Target, an archease domain-containing protein from Candidatus Lokiarchaeota: MEKNNLFSGYEFLNHPADVWVHAWGKTFEEAIENCVYSLMETMFEGSIIESKITRDIVIEEETKGSLLVAFLSEFLYIFDTDYLIFNHVKIDPIITNSAGKIELHAKCQGEVFDQLKHIPDIEVKAITYSYLEINEEKNRTEIKIVYDI

Starting antibody Fv, numbered sequentially along each chain: VH: QVQLVQSGGEVKKPGASVKVSCKASGYNFTRHAISWVRQAPGQGLEWMGWIKPLSGITNYEQKFQGRVTMTTDTSTGTAYMELRSLTSDDTAVYYCARRLLIFIGGVILAGLAVWGQGTTVTVSS VL: DIQLTQSPDSLAVSLGERATINCKSSQSLFYSSKNKNLLAWYQQKPGQPPKLLIYWASTRESGVPDRFSGSGSGTDFTLTISSLQAEDVAVYYCQQMRSQTLTFGGGTKVDIK

Co-folded model of the target and the binder:
């Protein structure tokens, strides 16, 4: 039995081939943070990840959908290149710049993956636009997204 | 109504193998690791290992490595634990249990919240 | 490899009195980035599987009576039953989740005096 906060959390939906996630929060930023935690659970379920390293991520995109996919994809890239995995993500309020693009600034904390400490689970090959939903209300944002495995 | 229902008790001779089943219902079986825990008569709880159903990845306690195999059948939502080369020291109740993960600002492991009813394995000559 | 040592092995407590159970870990169970001690307490009655009582050292599972409380940090932990009831006769186990091997303590049998 999983215990979720009614106002913030994520769950895995049934999908025949890939990982389908429903994440929510009070804000879009919080719902995205919960997407990151669902991605870490997919890849490293049950692993204890320490906050030894801080990594700043900045993403600029045209739409909220492309921003979400680009941001989550960055975690796959960072793992492939630097073997960094994360236990904490804090996203600053997302802004719209003068060019009409949206900017996401995040401070992420984690450590280098260690096979003796962190037991991998599922390889995620890509973050997809499949079944992508972003539903924003005044005090609640819900995201549905598929991770290709 | 999350539930784990185990196969019935078994009597085995030394040197044989036993395979215990654990049928899960009421949740997404592929998303949650299953631990196996045994308890010899009058003794404490002994963690044997866990299996992640979707990936098939296992982690066995060193004492059991080489003698235990944990598997799953995702089409039936069933986990299996096979213990080989049995001795009388393997007489115990064998439990399956599911981990509780709590999702508040990330994933934090809490404990084993759902348990099967136990399967008694008796090894005697 | 994290070992847990429980004490005492058994105790007898009069109805309505306090029972205190200790669990000591060979390594710190503190997960500093989340500010949680990764220790759970279980109750096991004869012929039944264990039941989760407390997780993160001090958080009660849903449906667990207020008389059960957990405390401690790092390597030293305590389960307290503030006013023992007849239905609390059981064996109590601690378990660590700080490593991938989910080690249990040896158990403490609680009886009515």

All structures and effects on binding described here came from computation rather than experiment.

## Trial 1

VH A33E/I57F changed an alanine in CDR-H1 that grazed target E45 and an isoleucine in CDR-H2 that rested against target D121. The variant scored far below the starting design, which remained the current lead.

The model could not place the antibody reliably, so no new contacts could be read. A glutamate beside E45 might have been repelled, and phenylalanine might have been too bulky, but the two effects could not be separated.

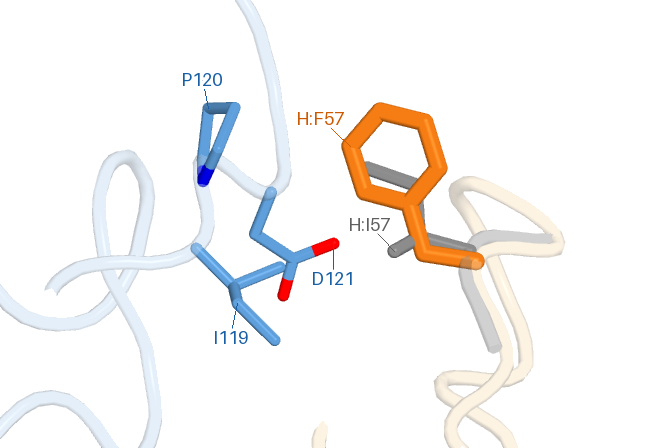
VH I57F near target I119, P120 and D121, with the old side chain in gray, the new one in orange and target residues in blue. Throughout, dashed lines are the polar contacts of just the one model drawn; the text counts only contacts that most of the models share.

## Trial 2

VH N28T/H32R altered CDR-H1, where N28 had hydrogen-bonded to target N14 and H32 had leaned on target E2. Predicted affinity increased, and the variant became the current lead.

VH R32 formed salt bridges with target E2 and E41. VH T28 gave up the hydrogen bond and only brushed target F12 and N14, while VH I57 lost contact with target D121. Arginine is longer than histidine and more reliably charged, so its reach to both glutamates was the likeliest source of the gain, although it was not tested alone.

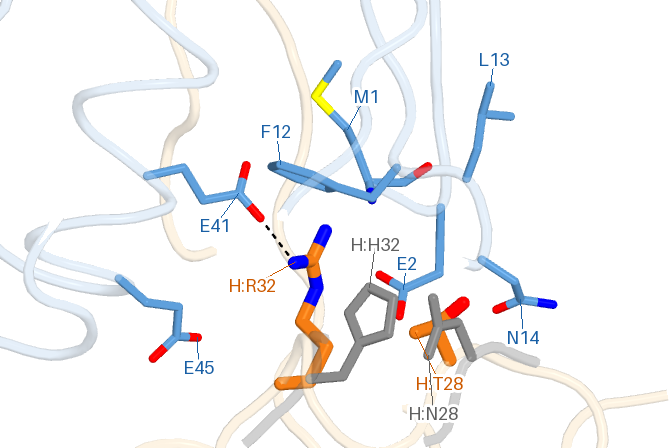
VH N28T/H32R with target E2, F12, N14 and E41.

## Trial 3

Both substitutions in VH K52R/I57V fell in CDR-H2. K52 had hydrogen-bonded to the backbone of target E45 and I119 and lain against D121, while I57 now touched target P120. The modelled interaction got stronger, and this design took over as the current lead, carrying N28T/H32R with it.

VH R52 kept the backbone bonds, added one to target P120 and formed salt bridges with E45 and D121. VH V57 made only glancing contact, and VL Q100 gained a hydrogen bond to target S47. Arginine's broad guanidinium group can donate hydrogen bonds in several directions, which probably suited this cluster of carbonyls and carboxylates. Any contribution from the valine remained unresolved.

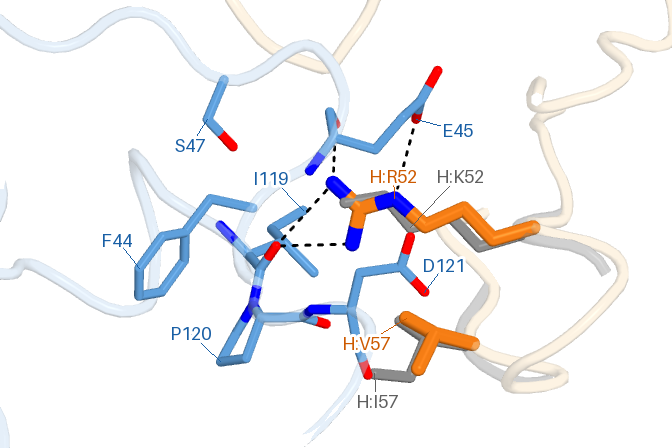
VH K52R/I57V with target E45, I119, P120 and D121.

## Trial 4

VH A33R/V57I replaced the alanine at the edge of target E45 and restored isoleucine at 57, where valine had skimmed target I119, P120 and D121. The pair scored well below the current lead and was dropped.

VH R33 made a salt bridge and a backbone hydrogen bond with target E45, and VH I57 touched as lightly as valine had. However, VH S55, N59 and L101 lost close contact with target D121, I119 and E45, respectively. Since VH R52 and R99 already paired with E45 in the current lead, another arginine may have crowded the site.

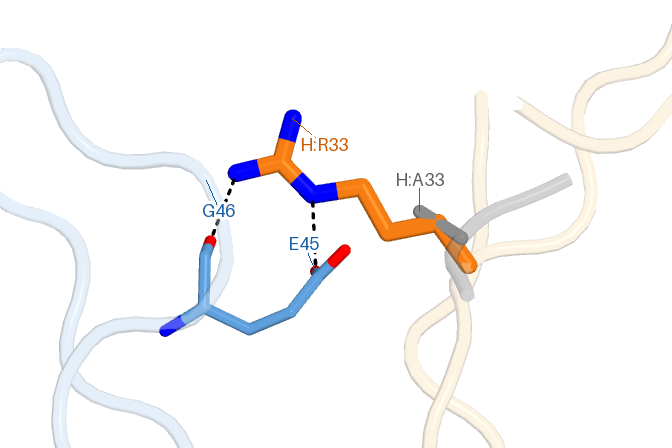
VH A33R with target E45 and G46.

## Trial 5

VH I104P/A110Y changed two CDR-H3 residues, neither of which had touched the target consistently. Predicted affinity decreased, leaving the current lead in place.

VH P104 stayed clear of the target, while VH Y110 reached target K3. VH L101 shifted from target E45 to E41, and VH V107 lost E41. Either a rigid proline or a bulky tyrosine could have reshaped the loop enough to outweigh the added contact.

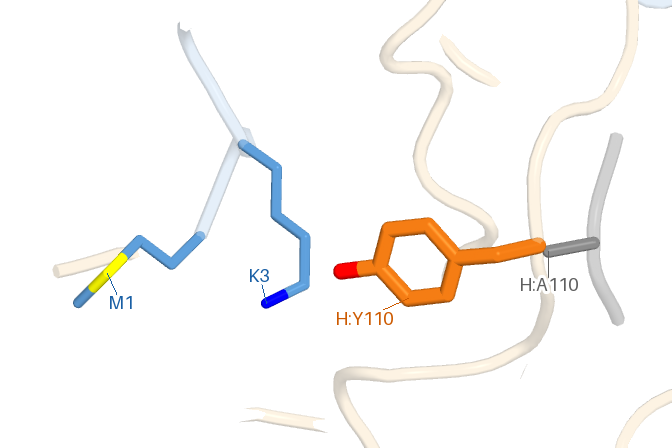
VH A110Y with target M1 and K3.

## Trial 6

In VH R52K/I102Y, lysine replaced the arginine that bridged target E45 and D121, and tyrosine replaced a CDR-H3 isoleucine lying against target K3. The modelled interaction became much weaker, and neither substitution was kept.

VH K52 held the backbone bonds to target E45 and I119 but lost the one to P120, along with both salt bridges. VH Y102 touched K3, as isoleucine had. The thinner network at 52 plausibly explained part of the drop, though the tyrosine may have added to it.

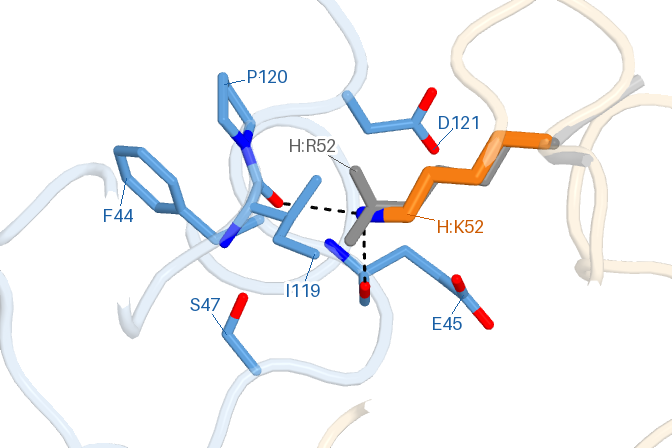
VH R52K with target E45, I119, P120 and D121.

## Trial 7

VH A33R/R52K altered two neighbors of target E45: the alanine that just reached it and the arginine that paired with both it and D121. This combination scored far below the current lead and was set aside.

VH R33 bonded to the side chain and backbone of target E45 and touched G46, while VH K52 formed no salt bridge. As in trial 4, VH N59 lost target I119 and VH L101 lost E45. Arginine at 33 therefore seemed a poor substitute for arginine at 52, perhaps because it displaced nearby residues.

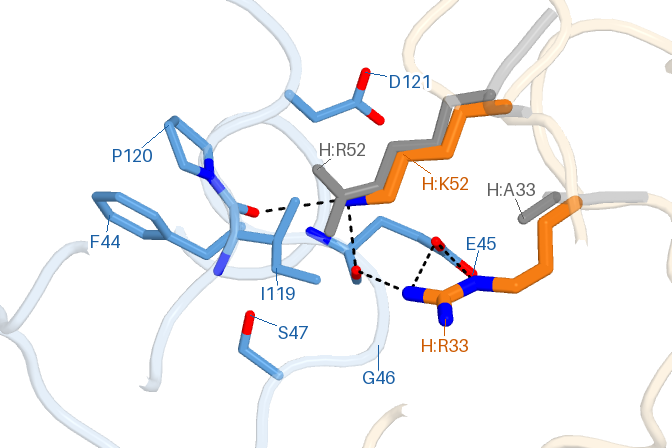
VH A33R/R52K with target E45, G46, I119, P120 and D121.

## Trial 8

VH R52K/I104P exchanged the arginine bonded to target E45, I119, P120 and D121, together with an isoleucine that had no lasting target contact. The result was a decrease in predicted affinity, so the current lead was retained.

VH K52 again lacked the salt bridges and the P120 bond, and VH P104 still did not engage the target. New hydrogen bonds from VH T28 to the backbone of target F12 and from the VH A33 backbone to target E45 apparently did not compensate. An effect of proline on loop shape could not be excluded.

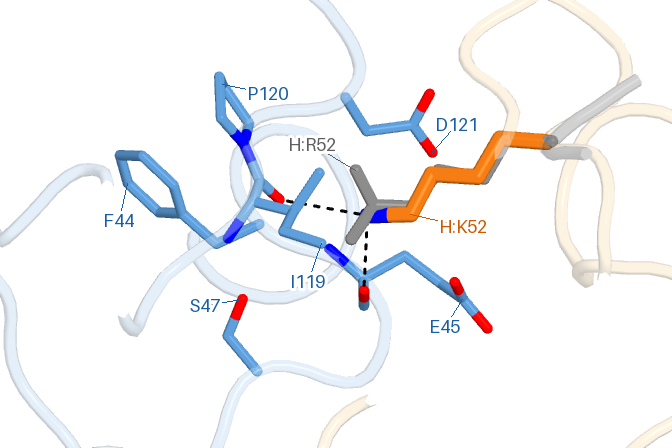
VH R52K with target F44, E45, S47, I119, P120 and D121.

## Trial 9

VH A33R/A110Y enlarged two alanines, the first in faint contact with target E45 and the second with no persistent partner. Predicted affinity fell sharply, and the current lead stood.

VH R33 paired with target E45 and VH Y110 met target K3, but VH N59 and L101 once more lost target I119 and E45, and VH F103 lost target S8. Every variant with a large, charged residue at 33 had fared very poorly, whether that charge was positive or negative. This suggested limited room, although each had carried a second substitution.

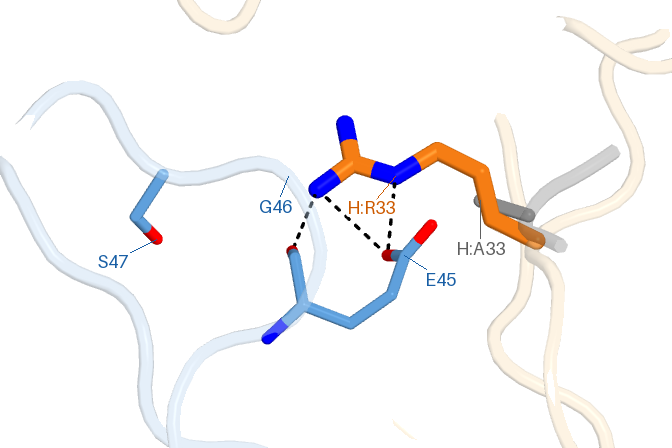
VH A33R with target E45, G46 and S47.

## Trial 10

VH A110Y was combined with VL S33N. The CDR-H3 alanine had made no regular contact, whereas the CDR-L1 serine had hydrogen-bonded to target N87. The modelled interaction weakened greatly, and the variant was discarded.

VL N33 sat against target N87 without the hydrogen bond. VH Y110 again reached target K3, while VH F103 left target S8 and G9 and picked up E2. VH L101 lost target E45, as in every variant containing Y110. Both the missing bond and a disturbed CDR-H3 could have contributed.

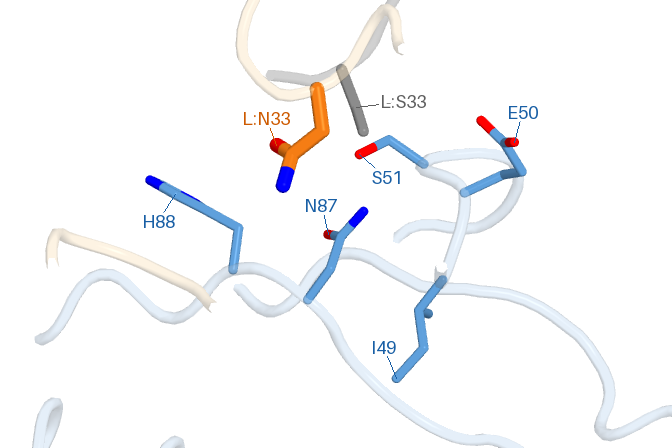
VL S33N with target I49, E50, S51 and N87.

## Trial 11

VH R52K/L101K put lysines in place of the arginine spanning target E45 and D121 and a CDR-H3 leucine that rested on E45. The design scored below the current lead and was not carried forward.

VH K101 formed salt bridges with target E41 and E45. VH K52 paired with E45 this time but still lacked the D121 salt bridge and the P120 bond, and VH V107 lost target E41. Extra positive charge near the glutamates apparently could not replace the particular geometry of arginine at 52.

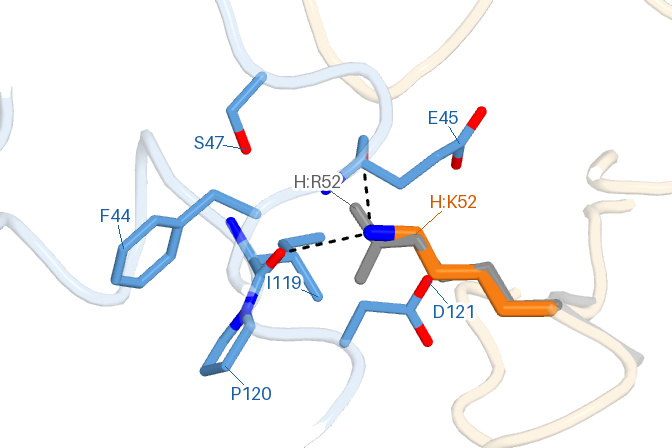
VH R52K with target E45, I119, P120 and D121.

## Trial 12

VH R32F/F103H removed the arginine paired with target E2 and E41 and a CDR-H3 phenylalanine nestled against target S8, G9, Y10 and N34. A large decrease in predicted affinity followed, and the current lead was unchanged.

VH F32 touched target E2 but could form no salt bridges. VH H103 hydrogen-bonded to target E41 and the Y10 backbone, and its other contacts moved toward E2 and N4. The new polar bonds probably could not offset the lost charge pairing and the altered ring packing.

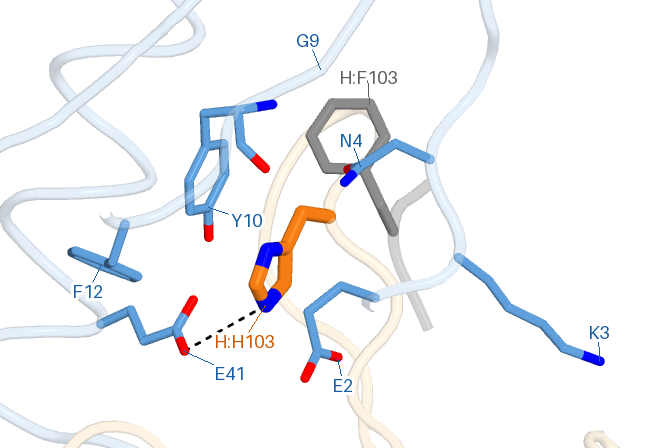
VH F103H with target E2, N4, G9, Y10 and E41.

## Trial 13

VH R52G/L109V removed the side chain linking target E45, I119, P120 and D121 and shortened a CDR-H3 leucine that had no stable contact. The variant scored far below the current lead and was not adopted.

VH G52 was left with only marginal contact to target D121, while VH V109 touched target G46. VL Q100 lost its bond to target S47 and gained one to the L116 backbone. Loss of the arginine's whole network was the most likely cause, consistent with the lysine variants.

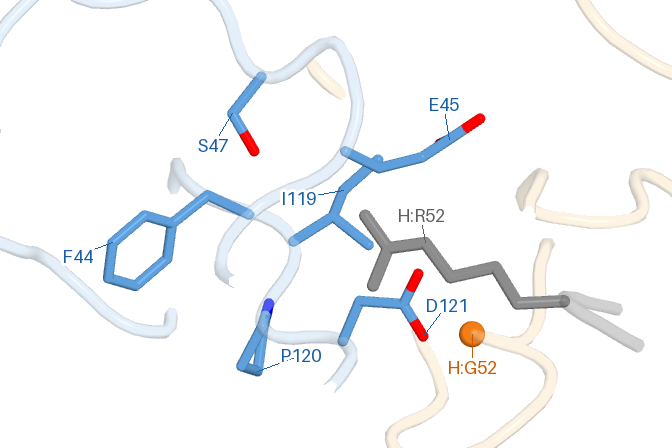
VH R52G with target E45, I119, P120 and D121.

## Trial 14

VH R99S/G105L changed a CDR-H3 arginine salt-bridged to target E45 and a glycine that grazed target Y37 and N87. The modelled interaction was far weaker, so the current lead stayed.

No dependable binding arrangement emerged, leaving no contacts to explain the result. Serine could not have supplied the charge pair, and leucine may have clashed or restricted the loop where glycine had fitted.

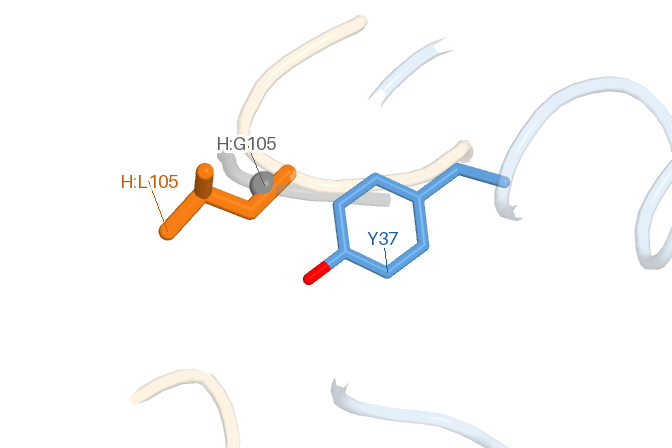
VH G105L with target Y37.

## Final design

The best design was the lead from trial 3, carrying VH N28T/H32R/K52R/I57V. It scored far above the start, and its predicted interface was of moderate confidence.

Final sequence: VH: QVQLVQSGGEVKKPGASVKVSCKASGYTFTRRAISWVRQAPGQGLEWMGWIRPLSGVTNYEQKFQGRVTMTTDTSTGTAYMELRSLTSDDTAVYYCARRLLIFIGGVILAGLAVWGQGTTVTVSS VL: DIQLTQSPDSLAVSLGERATINCKSSQSLFYSSKNKNLLAWYQQKPGQPPKLLIYWASTRESGVPDRFSGSGSGTDFTLTISSLQAEDVAVYYCQQMRSQTLTFGGGTKVDIK

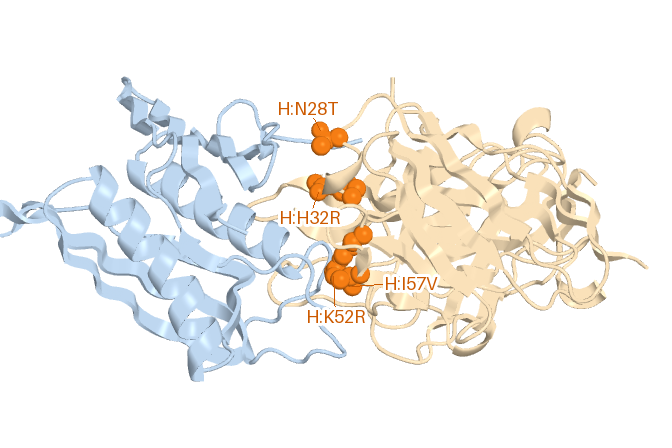
The whole final complex, with the target in pale blue, the antibody in pale orange and side chains that differ from the start as orange spheres.

## What the predictions favor

The predictions favored well-placed arginines against this target's acidic surface. VH R52 had the strongest support, pairing with target E45 and D121 while bonding to nearby backbone, and every variant with lysine or glycine there scored lower. VH R32 bridged target E2 and E41, VH R98 and R99 paired with E2 and E45, and VL R98 paired with target E50.

Nonpolar and aromatic side chains surrounded these charges: VH F103 and V107 on target Y10, VH W50 on target I119, and VL Y31 and L38 on target I48. A small hydrogen-bonding serine at VL 33 appeared to suit target N87. Most of these positions were never varied, so their roles rested on the modelled contacts.

The predictions argued for keeping VH 33, 105 and 110 small, avoiding proline at VH 104, and preserving VH R32, R99 and F103, though all substitutions were tested in pairs. An added salt bridge was not enough in itself, as designs that crowded more positive charge around target E45 lost neighboring contacts and had lower predicted affinity.